Researcher: The target is the 16S rRNA (guanine(966)-N(2))-methyltransferase RsmD from Brachyspira, or possibly one domain of it: MHIISGYKKNKKIITPKRDFRPTQSKVREALFNIIEVKDKIFLDLCSGSGVIGFEALSREAKYCIFIEIDREAIKNIFTNAKNIFEDESEKYKIKRISAEDFAKRTNEKFDIIYFDPPYNSKIYNSVISLIIERNLLNENGYLIVELGYEYYKKFVENFNNIKCDIKIYGETVLIIFEKRNL

The starting design is a 93-residue minibinder: MKEKEELKKKIVKEALEEIKEYRKDPKNPNEQADSLIVALFQAYLAQKKKLSKEEKKEFDELMKDYNSDNYDPEVFKERVDVFEEILEELLKK

Here is the predicted structure of the unmutated complex.
Amino acid sequence: MHIISGYKKNKKIITPKRDFRPTQSKVREALFNIIEVKDKIFLDLCSGSGVIGFEALSREAKYCIFIEIDREAIKNIFTNAKNIFEDESEKYKIKRISAEDFAKRTNEKFDIIYFDPPYNSKIYNSVISLIIERNLLNENGYLIVELGYEYYKKFVENFNNIKCDIKIYGETVLIIFEKRNL
Amino acid sequence: MKEKEELKKKIVKEALEEIKEYRKDPKNPNEQADSLIVALFQAYLAQKKKLSKEEKKEFDELMKDYNSDNYDPEVFKERVDVFEEILEELLKK
């Protein structure tokens, strides 16, 4: 897996032992065609491999926080960050904590929050509610939620009172919330 | 630039805050240990040029231990005071 664009273009990202999804590069490219990340504060919430956050940093995001609960994922994110951004460790933070606990405790605000919990997770509603209620998005910010195609209709029903954009890329769906509609 | 140096000091301050969080909840040491260890490595990378050879060795040994199959969080617990002292001295520079 490689960074697609920016000043770290083509740098290799080592992934954990998980199935590589053929649409991930397609989804990443589409996402960063929709949102502008230059000079923005980026939260990669439930980071997995960290590929979204690393892409954002390569495209000149100001700062990225990687949040992940899985120990192997944390080690892998740090290894990739060290290899790709060695002399730039001030541009990121990596923390092993649940998305819910982070959303409850953080005193920071973000321009872009990317939220990709395990598919069919029970934490979508609770974490998104915390992001909204604690006002974690800066003005003109975006909350992007990644989920599986088979789950997105039920998700949208639960949030039908909030305007959002729905982008479908095969089996992956991005739900995009703008701060002004929250 | 002074802004970049202030960001590097912020990383050290955040690692010190992780030490405080680590000490608050002994019942979940592995998750808190991982967050603290990663914060220590980030502070090491940010401030590597300001560290003595002996201080670098402490971080290098921790990185080796953390990456090994023999990593023991109880052994790490006994070393936290060493890292706290190193971080506090970094903020004085």
């Amino acid at each position: 897996m490689h960074i697609i664009s920016g000043y770290k273009k083509n740098k290799k990202i080592i992934t954990p032992k998980r199935d590589f999804r053929p649409t991930q590069s397609k989804v990443r490219e589409a996402l960063f065609n929709i949102i502008e990340v230059k000079d923005k504060i980026f939260l990669d919430l439930c980071s997995g491999s960290g590929v979204i956050g690393f892409e954002a940093l390569s495209r000149e995001a100001k700062y990225c926080i990687f949040i992940e609960i899985d120990r192997e994922a944390i080690k892998n994110i740090f290894t990739n960050a060290k290899n790709i951004f060695e002399d730039e460790s001030e541009k990121y933070k990596i923390k092993r904590i649940s998305a819910e606990d982070f959303a409850k405790r953080t005193n920071e605000k973000f321009d872009i929050i990317y939220f990709d919990p395990p598919y069919n997770s029970k934490i979508y509603n609770s974490v998104i509610s915390l992001i909204i209620e604690r006002n974690l998005l800066n003005e003109n910010g975006y909350l992007i939620v990644e989920l599986g195609y088979e789950y997105y209709k039920k998700f949208v029903e639960n949030f039908n009172n909030i305007k959002c954009d729905i982008k479908i890329y095969g089996e992956t769906v991005l739900i995009i919330f703008e701060k002004r509609n929250l | 630039m002074k802004e970049k140096e202030e960001l590097k000091k912020k990383i050290v301050k955040e690692a010190l805050e992780e030490i405080k969080e680590y000490r608050k909840d002994p019942k979940n040491p592995n998750e808190q240990a991982d967050s603290l260890i990663v914060a220590l490595f980030q502070a090491y990378l940010a401030q590597k040029k300001k560290l003595s050879k002996e201080e670098k060795k402490e971080f290098d040994e921790l990185m080796k231990d953390y990456n090994s199959d023999n990593y023991d969080p109880e052994v790490f617990k006994e070393r936290v005071d060493v890292f706290e002292e190193i971080l506090e001295e970094l903020l004085k520079k």

Where do they meet?

Modeller: The target offers a helix carrying Arg71, Lys75, Phe78 and Lys82, a stretch around Glu90, and a strand from Tyr92 to Arg96. The binder's second helix lies across this site, flanked by its first and third. Every structure and outcome here is a computed prediction, not a laboratory measurement. Each mutant is compared with the parent sequence, meaning the best design so far, and replacements are always in the binder.

Researcher: In the second helix, Glu31 touches the target's Arg96, and Leu45 its Phe78, Lys82 and Ser89. Which way would binding move with p.Glu31Asp/p.Leu45Met?

Modeller: Sharply downward, by prediction. The mutant has no reliable placement, so no contacts explain why these conservative replacements cost so much.

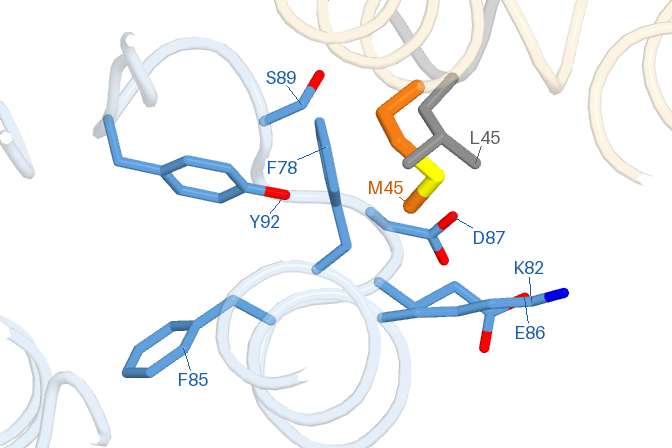
The p.Leu45Met replacement near target Phe78, Lys82 and Ser89, with the old side chain gray, the new one orange and target residues blue. These views use one predicted model apiece and draw its polar contacts as dashes; the description keeps to bonds found in a majority of the models.

Researcher: Asp34, in that helix, forms salt bridges with the target's Arg71 and Arg96. Does binding survive p.Asp34Gly intact?

Modeller: No, it is predicted to weaken greatly, with no dependable pose. Glycine removes the charge pairing the arginines and may also loosen the helix.

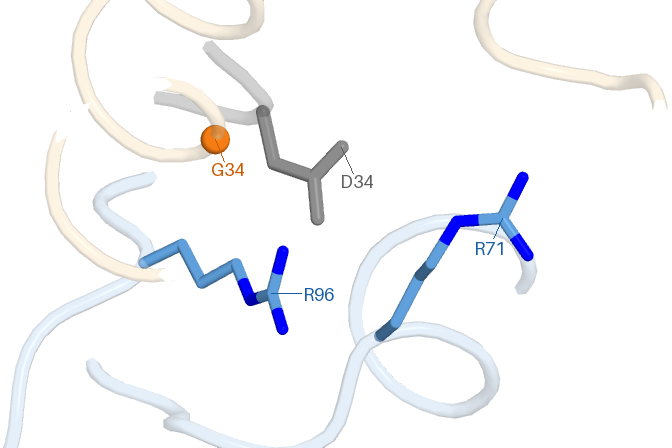
The p.Asp34Gly replacement with target Arg71 and Arg96.

Researcher: Asn67, in the third helix, has no consistent target contact. Is p.Asn67Met a downgrade?

Modeller: No, a large predicted upgrade, and it becomes the parent sequence. Met67 rests against the target's Lys75, probably because its flexible, nonpolar side chain suits the hydrocarbon stem of lysine. The binder's Met63 also reaches target Phe78, and its Glu31 pairs with target Arg105, although its Asp69 comes near the like-charged target Glu72.

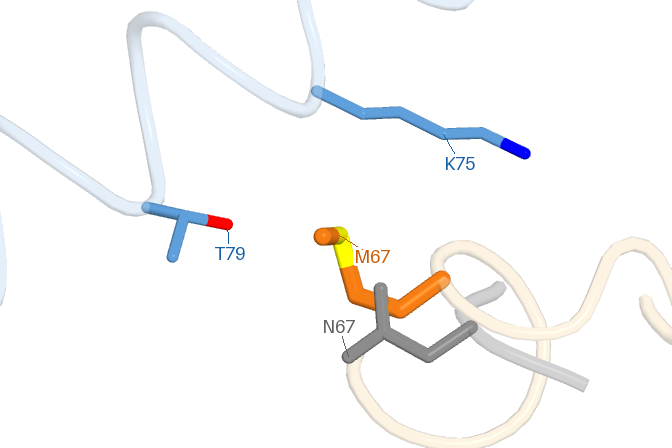
The p.Asn67Met replacement with target Lys75 and Thr79.

Researcher: In the second helix, Ser35 hydrogen-bonds to the backbone of target Arg96, while Lys48 has no lasting contact. Is p.Ser35Asp/p.Lys48Glu an improvement?

Modeller: No, a big predicted step backward. Glu48 pairs with target Lys82, but Asp35 only grazes Arg96, the binder shifts, and its salt bridges to target Lys95 and Arg105 disappear. Losing the backbone hydrogen bond may contribute, though neither replacement is isolated.

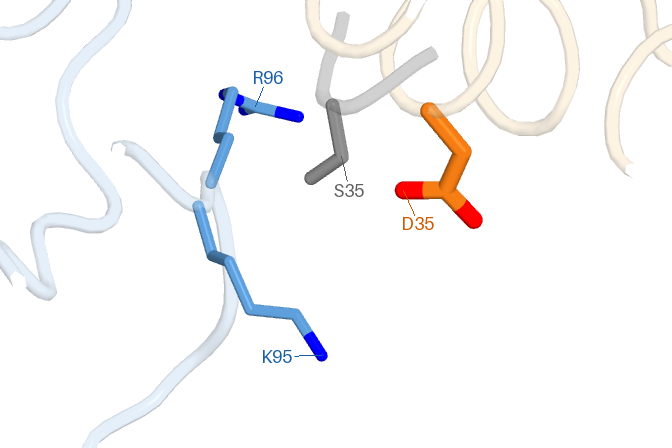
The p.Ser35Asp replacement with target Lys95 and Arg96.

Researcher: Is p.Asp34Lys/p.Met67Phe likely to hurt? Asp34 pairs with the target's arginines, and Met67 meets its Lys75.

Modeller: Yes, predicted binding falls. Phe67 touches target Arg71, Lys75 and Phe78, but Lys34 merely lies against Arg96, without the salt bridges, and the pose moves. The charge reversal plausibly costs more than the ring can supply.

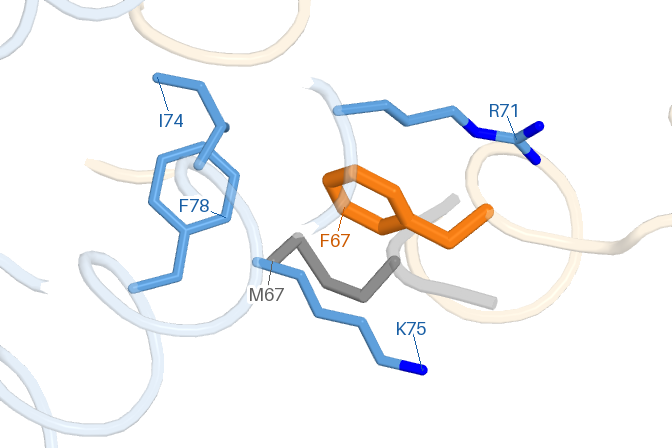
The p.Met67Phe replacement with target Arg71, Ile74, Lys75 and Phe78, the old binder laid onto the new pose.

Researcher: Glu31 now touches target Ile97 and pairs with Arg105. Gln42, in the second helix, hydrogen-bonds to the backbone of target Ser89 and Tyr92. Where does p.Glu31Lys/p.Gln42Trp take binding?

Modeller: Far downward, most likely, with no credible pose predicted. Lysine could repel Arg105, and bulky tryptophan is unlikely to reproduce glutamine's hydrogen bonds. Either could be responsible.

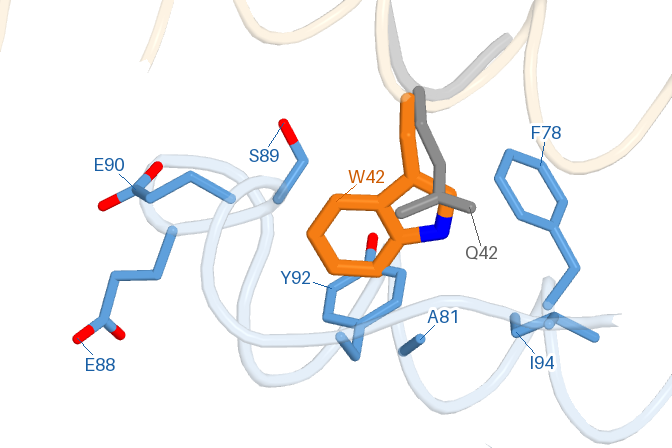
The p.Gln42Trp replacement with target Phe78, Ser89, Tyr92 and Ile94, the mutant laid onto the earlier design's pose.

Researcher: Does binding withstand p.Asp34Lys alone, at the position paired with target Arg71 and Arg96?

Modeller: No, it is predicted to weaken. Lys34 puts a positive charge beside Arg96, the binder shifts, and its Ser35 loses the backbone hydrogen bond. This replacement is enough to cause a decline without Phe67, which suggests the arginines need an acidic partner.

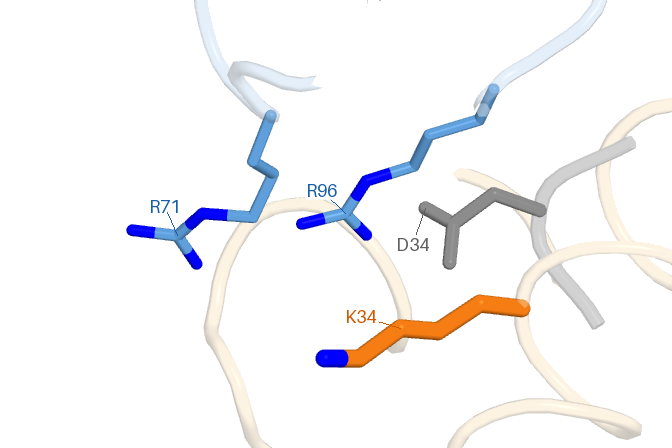
The p.Asp34Lys replacement with target Arg71 and Arg96.

Researcher: The binder's loop residue Tyr71 only brushes the target's Arg71, which Asp34 pairs with. Should p.Asp34Tyr/p.Tyr71Glu count as a downgrade?

Modeller: Yes, a large one in the predictions. Tyr34 leans on target Arg96, while the binder's Glu71 and Glu31 form salt bridges with Arg71 and Arg96, respectively. Ser35 again loses its hydrogen bond. Acids elsewhere apparently do not make up for Asp34 here.

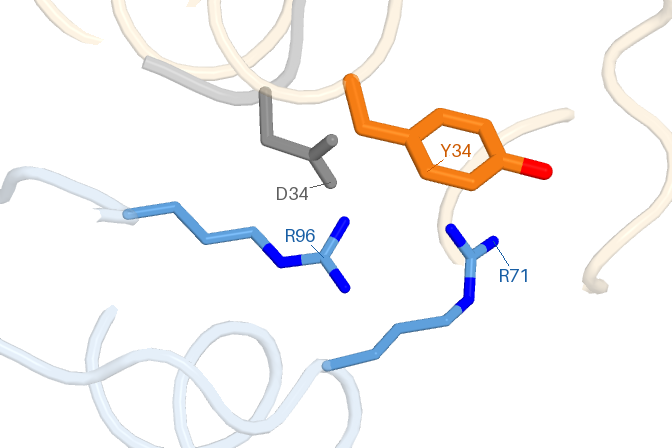
The p.Asp34Tyr replacement with target Arg71 and Arg96.

Researcher: Midway along the second helix, Val38 meets target Ile94 and Phe41 meets target Phe78. Does p.Val38Ala/p.Phe41Ile improve on the parent sequence?

Modeller: No, it is predicted to be much worse. Both new residues touch Phe78, but position 38 leaves Ile94, and the salt bridges to target Lys95 and Arg105 go. Smaller side chains probably fill this hydrophobic patch less well.

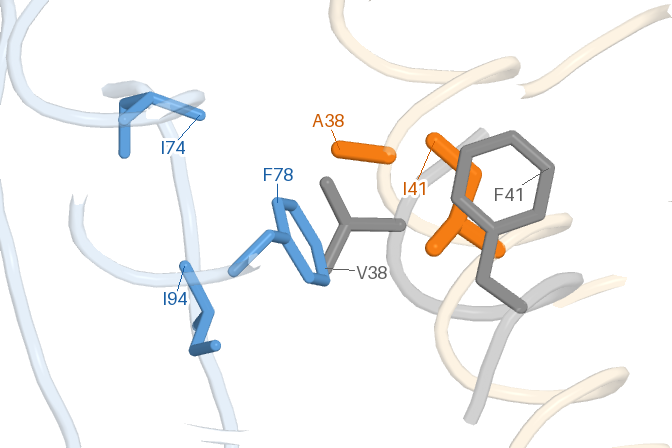
The p.Val38Ala/p.Phe41Ile replacements with target Ile74, Phe78 and Ile94.

Researcher: The binder's Asp69, in a loop, pairs with target Lys75 but sits near target Glu72. Glu31 pairs with target Arg105. Would p.Glu31Met/p.Asp69His hurt?

Modeller: Yes, badly, according to the prediction, which finds no trustworthy pose. Any relief of repulsion from Glu72 may be outweighed by the loss of the salt bridges, but the replacements cannot be judged separately.

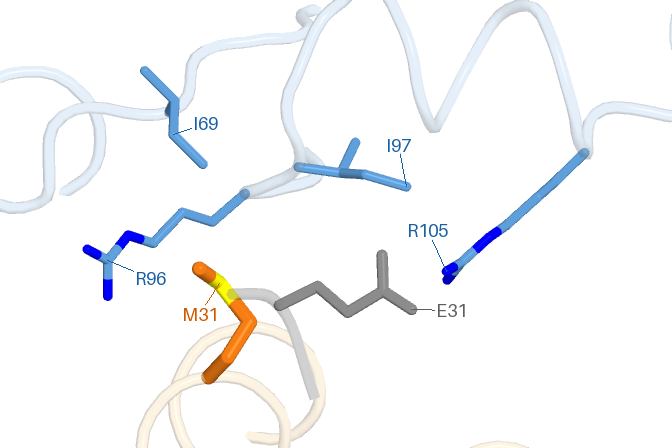
The p.Glu31Met replacement with target Ile69, Arg96, Ile97 and Arg105.

Researcher: Which direction does binding move with p.Glu31Gln alone, at that contact with target Ile97 and Arg105?

Modeller: Probably nowhere; the prediction stays about flat, and the parent sequence is kept. Gln31 touches target Ile69 and Arg96, while the binder's Asp25 takes over pairing with Arg105. The charge at position 31 seems dispensable, perhaps thanks to that substitute.

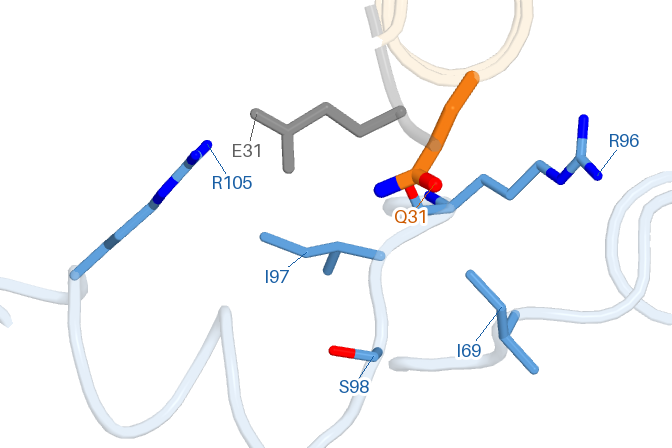
The p.Glu31Gln replacement with target Ile69, Arg96, Ile97 and Arg105.

Researcher: Leu45 lies against target Phe78 and Lys82. Tyr66, in the third helix, rests on target Lys75 and hydrogen-bonds to it through the binder's backbone. Does binding survive p.Leu45Glu/p.Tyr66Ser?

Modeller: No, it is predicted to weaken severely, leaving no reliable pose. Glutamate would bring charge against Phe78, and serine would remove the ring covering Lys75, so both plausibly spoil nonpolar contact.

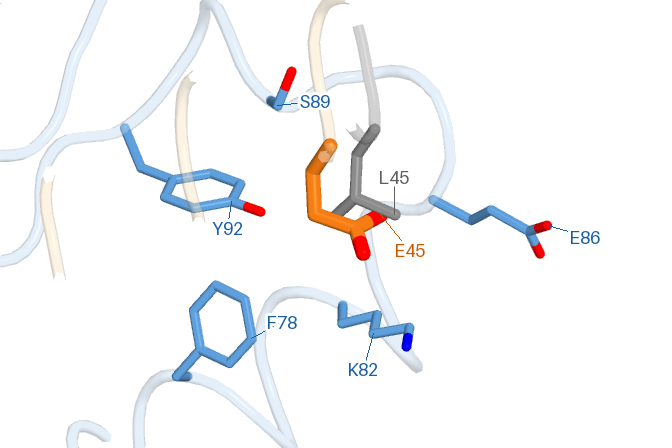
The p.Leu45Glu replacement with target Phe78, Lys82 and Tyr92.

Researcher: Ser35 and Gln42 both hydrogen-bond to the target's backbone, at Arg96 and at Ser89 and Tyr92, respectively. Is p.Ser35Asn/p.Gln42Phe a downgrade?

Modeller: Yes, a predicted downgrade. Asn35 keeps its hydrogen bond and also lies against Arg96. Phe42 touches target Phe78, Tyr92, Lys93 and Ile94 but loses glutamine's hydrogen bonds. That makes it the likelier cause, though this mutant alone cannot show it.

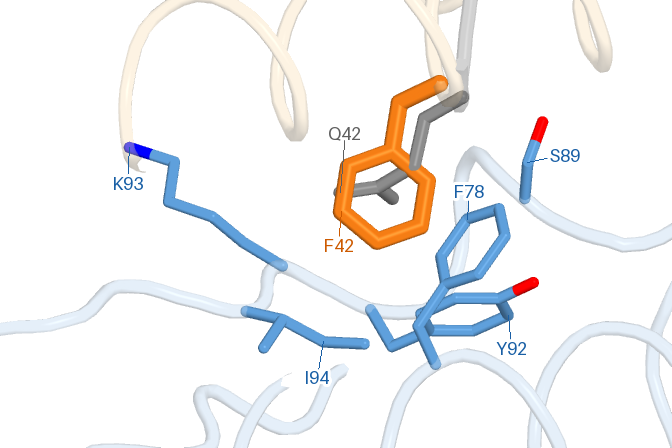
The p.Gln42Phe replacement with target Phe78, Tyr92, Lys93 and Ile94.

Researcher: Glu18, in the first helix, pairs with target Lys95, and Leu45 meets target Phe78 and Lys82. Is p.Glu18Ile/p.Leu45Phe an improvement?

Modeller: No, a step backward in the predictions. Phe45 keeps leucine's partners, whereas Ile18 makes no regular contact, and the binder's Glu31 parts from target Arg105. The lost salt bridges may explain the decline, with the larger ring reaching nothing new.

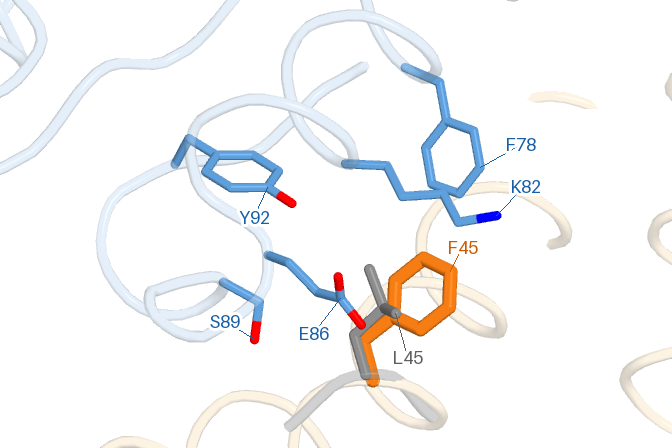
The p.Leu45Phe replacement with target Phe78, Lys82 and Tyr92.

Researcher: Is p.Val38Ala by itself likely to hurt, given valine's contact with target Ile94?

Modeller: Yes, predicted binding drops, though less than when p.Phe41Ile accompanies it. Ala38 touches both Ile94 and Phe78, but the binder's Leu45 and Met63 lose Phe78. Valine's bulk may keep its neighbours properly seated.

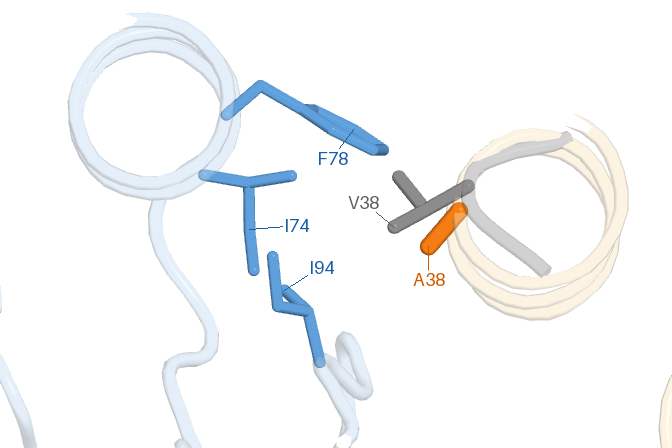
The p.Val38Ala replacement with target Ile74, Phe78 and Ile94.

Researcher: Gln42 bonds to the backbone of target Ser89 and Tyr92, and Tyr66 covers target Lys75. Which way does p.Gln42Glu/p.Tyr66Val move binding?

Modeller: Steeply downward, by prediction, with no convincing pose. Glutamate has glutamine's shape but cannot donate hydrogen bonds to backbone carbonyls, and valine lacks tyrosine's reach. Either loss might suffice.

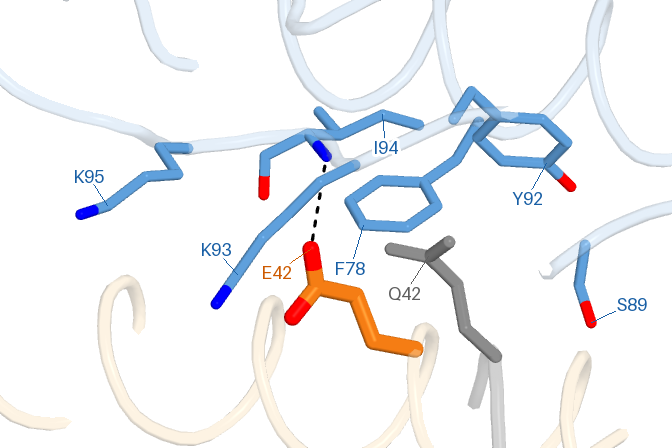
The p.Gln42Glu replacement with target Ser89, Tyr92 and Ile94.

Researcher: Glu31 meets target Ile97 and Arg105, and Ser35 bonds to the backbone of target Arg96. Does binding come through p.Glu31Val/p.Ser35Asn intact?

Modeller: Yes, it is predicted to improve, and this becomes the parent sequence. Val31 and Asn35 both lie against Arg96, and Asn35 preserves the hydrogen bond. The binder's Lys4 also gains contact with target Glu90 and the backbone of Asp87. A snugger fit around Arg96 may outweigh the lost salt bridge, though neither replacement earns the credit alone.

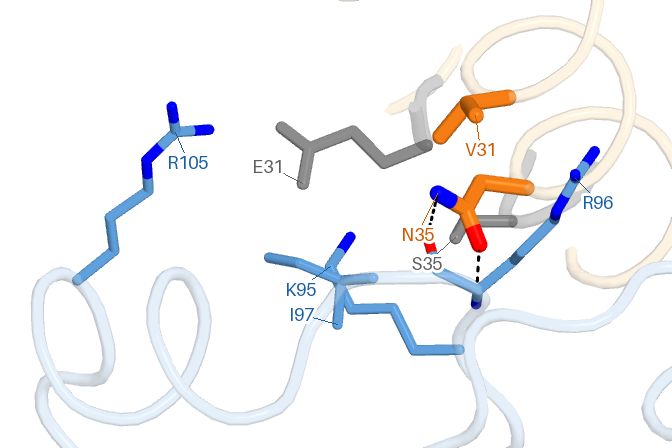
The p.Glu31Val/p.Ser35Asn replacements with target Lys95, Arg96, Ile97 and Arg105.

Researcher: Phe41 sits against target Phe78. Is p.Phe41Tyr a downgrade from this parent sequence?

Modeller: Yes, a predicted downgrade. Tyr41 touches Phe78 and target Lys82, but the binder's Leu45 loses both, and its Lys4 loses the bond to target Asp87. The added hydroxyl may crowd Leu45 away from the surface.

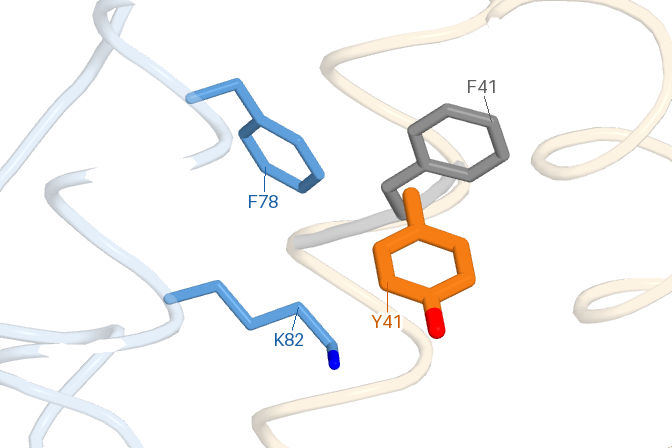
The p.Phe41Tyr replacement with target Phe78 and Lys82.

Researcher: Which design comes out best overall?

Modeller: The one carrying p.Glu31Val/p.Ser35Asn/p.Asn67Met, predicted to be far better than the start, with a confidently modelled interface: MKEKEELKKKIVKEALEEIKEYRKDPKNPNVQADNLIVALFQAYLAQKKKLSKEEKKEFDELMKDYMSDNYDPEVFKERVDVFEEILEELLKK

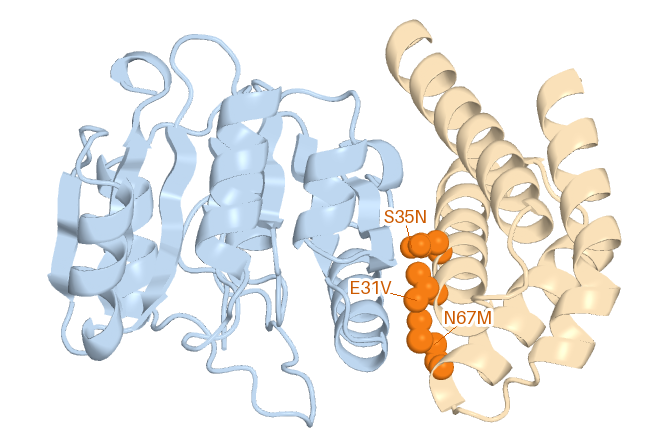
The whole final complex, with the target pale blue, the binder pale orange and side chains that differ from the start as orange spheres.

Researcher: What does this target want from a binder?

Modeller: The predictions favor a nonpolar centre with well-matched polar contacts around it. The binder's Val38, Phe41, Leu45 and Met63 cover the target's Ile94, Phe78 and Lys82, while Tyr66 and Met67 lie over its Lys75. Methionine at 67 gives the clearest gain from a single replacement.

Around that centre, they favor aspartate at binder position 34 for target Arg71 and Arg96, and neutral hydrogen-bonding side chains, Asn35 and Gln42, for the target strand's backbone. Position 31 needs no charge, and valine suits it alongside Asn35. The binder's Glu18 and Asp69 pair with target Lys95 and Lys75, and its Lys4, Leu7 and Ile11 meet target Glu90. Evidence for most of these comes only from paired replacements or modelled contacts.

The predictions argue against removing or reversing the charge at 34, shrinking Val38 or adding a hydroxyl to Phe41. Less directly, they disfavor acids at 35, 42 or 45, aromatic rings at 42 and small residues at 66. A new salt bridge or a broader contact is no predicted gain if it unseats the contacts already there.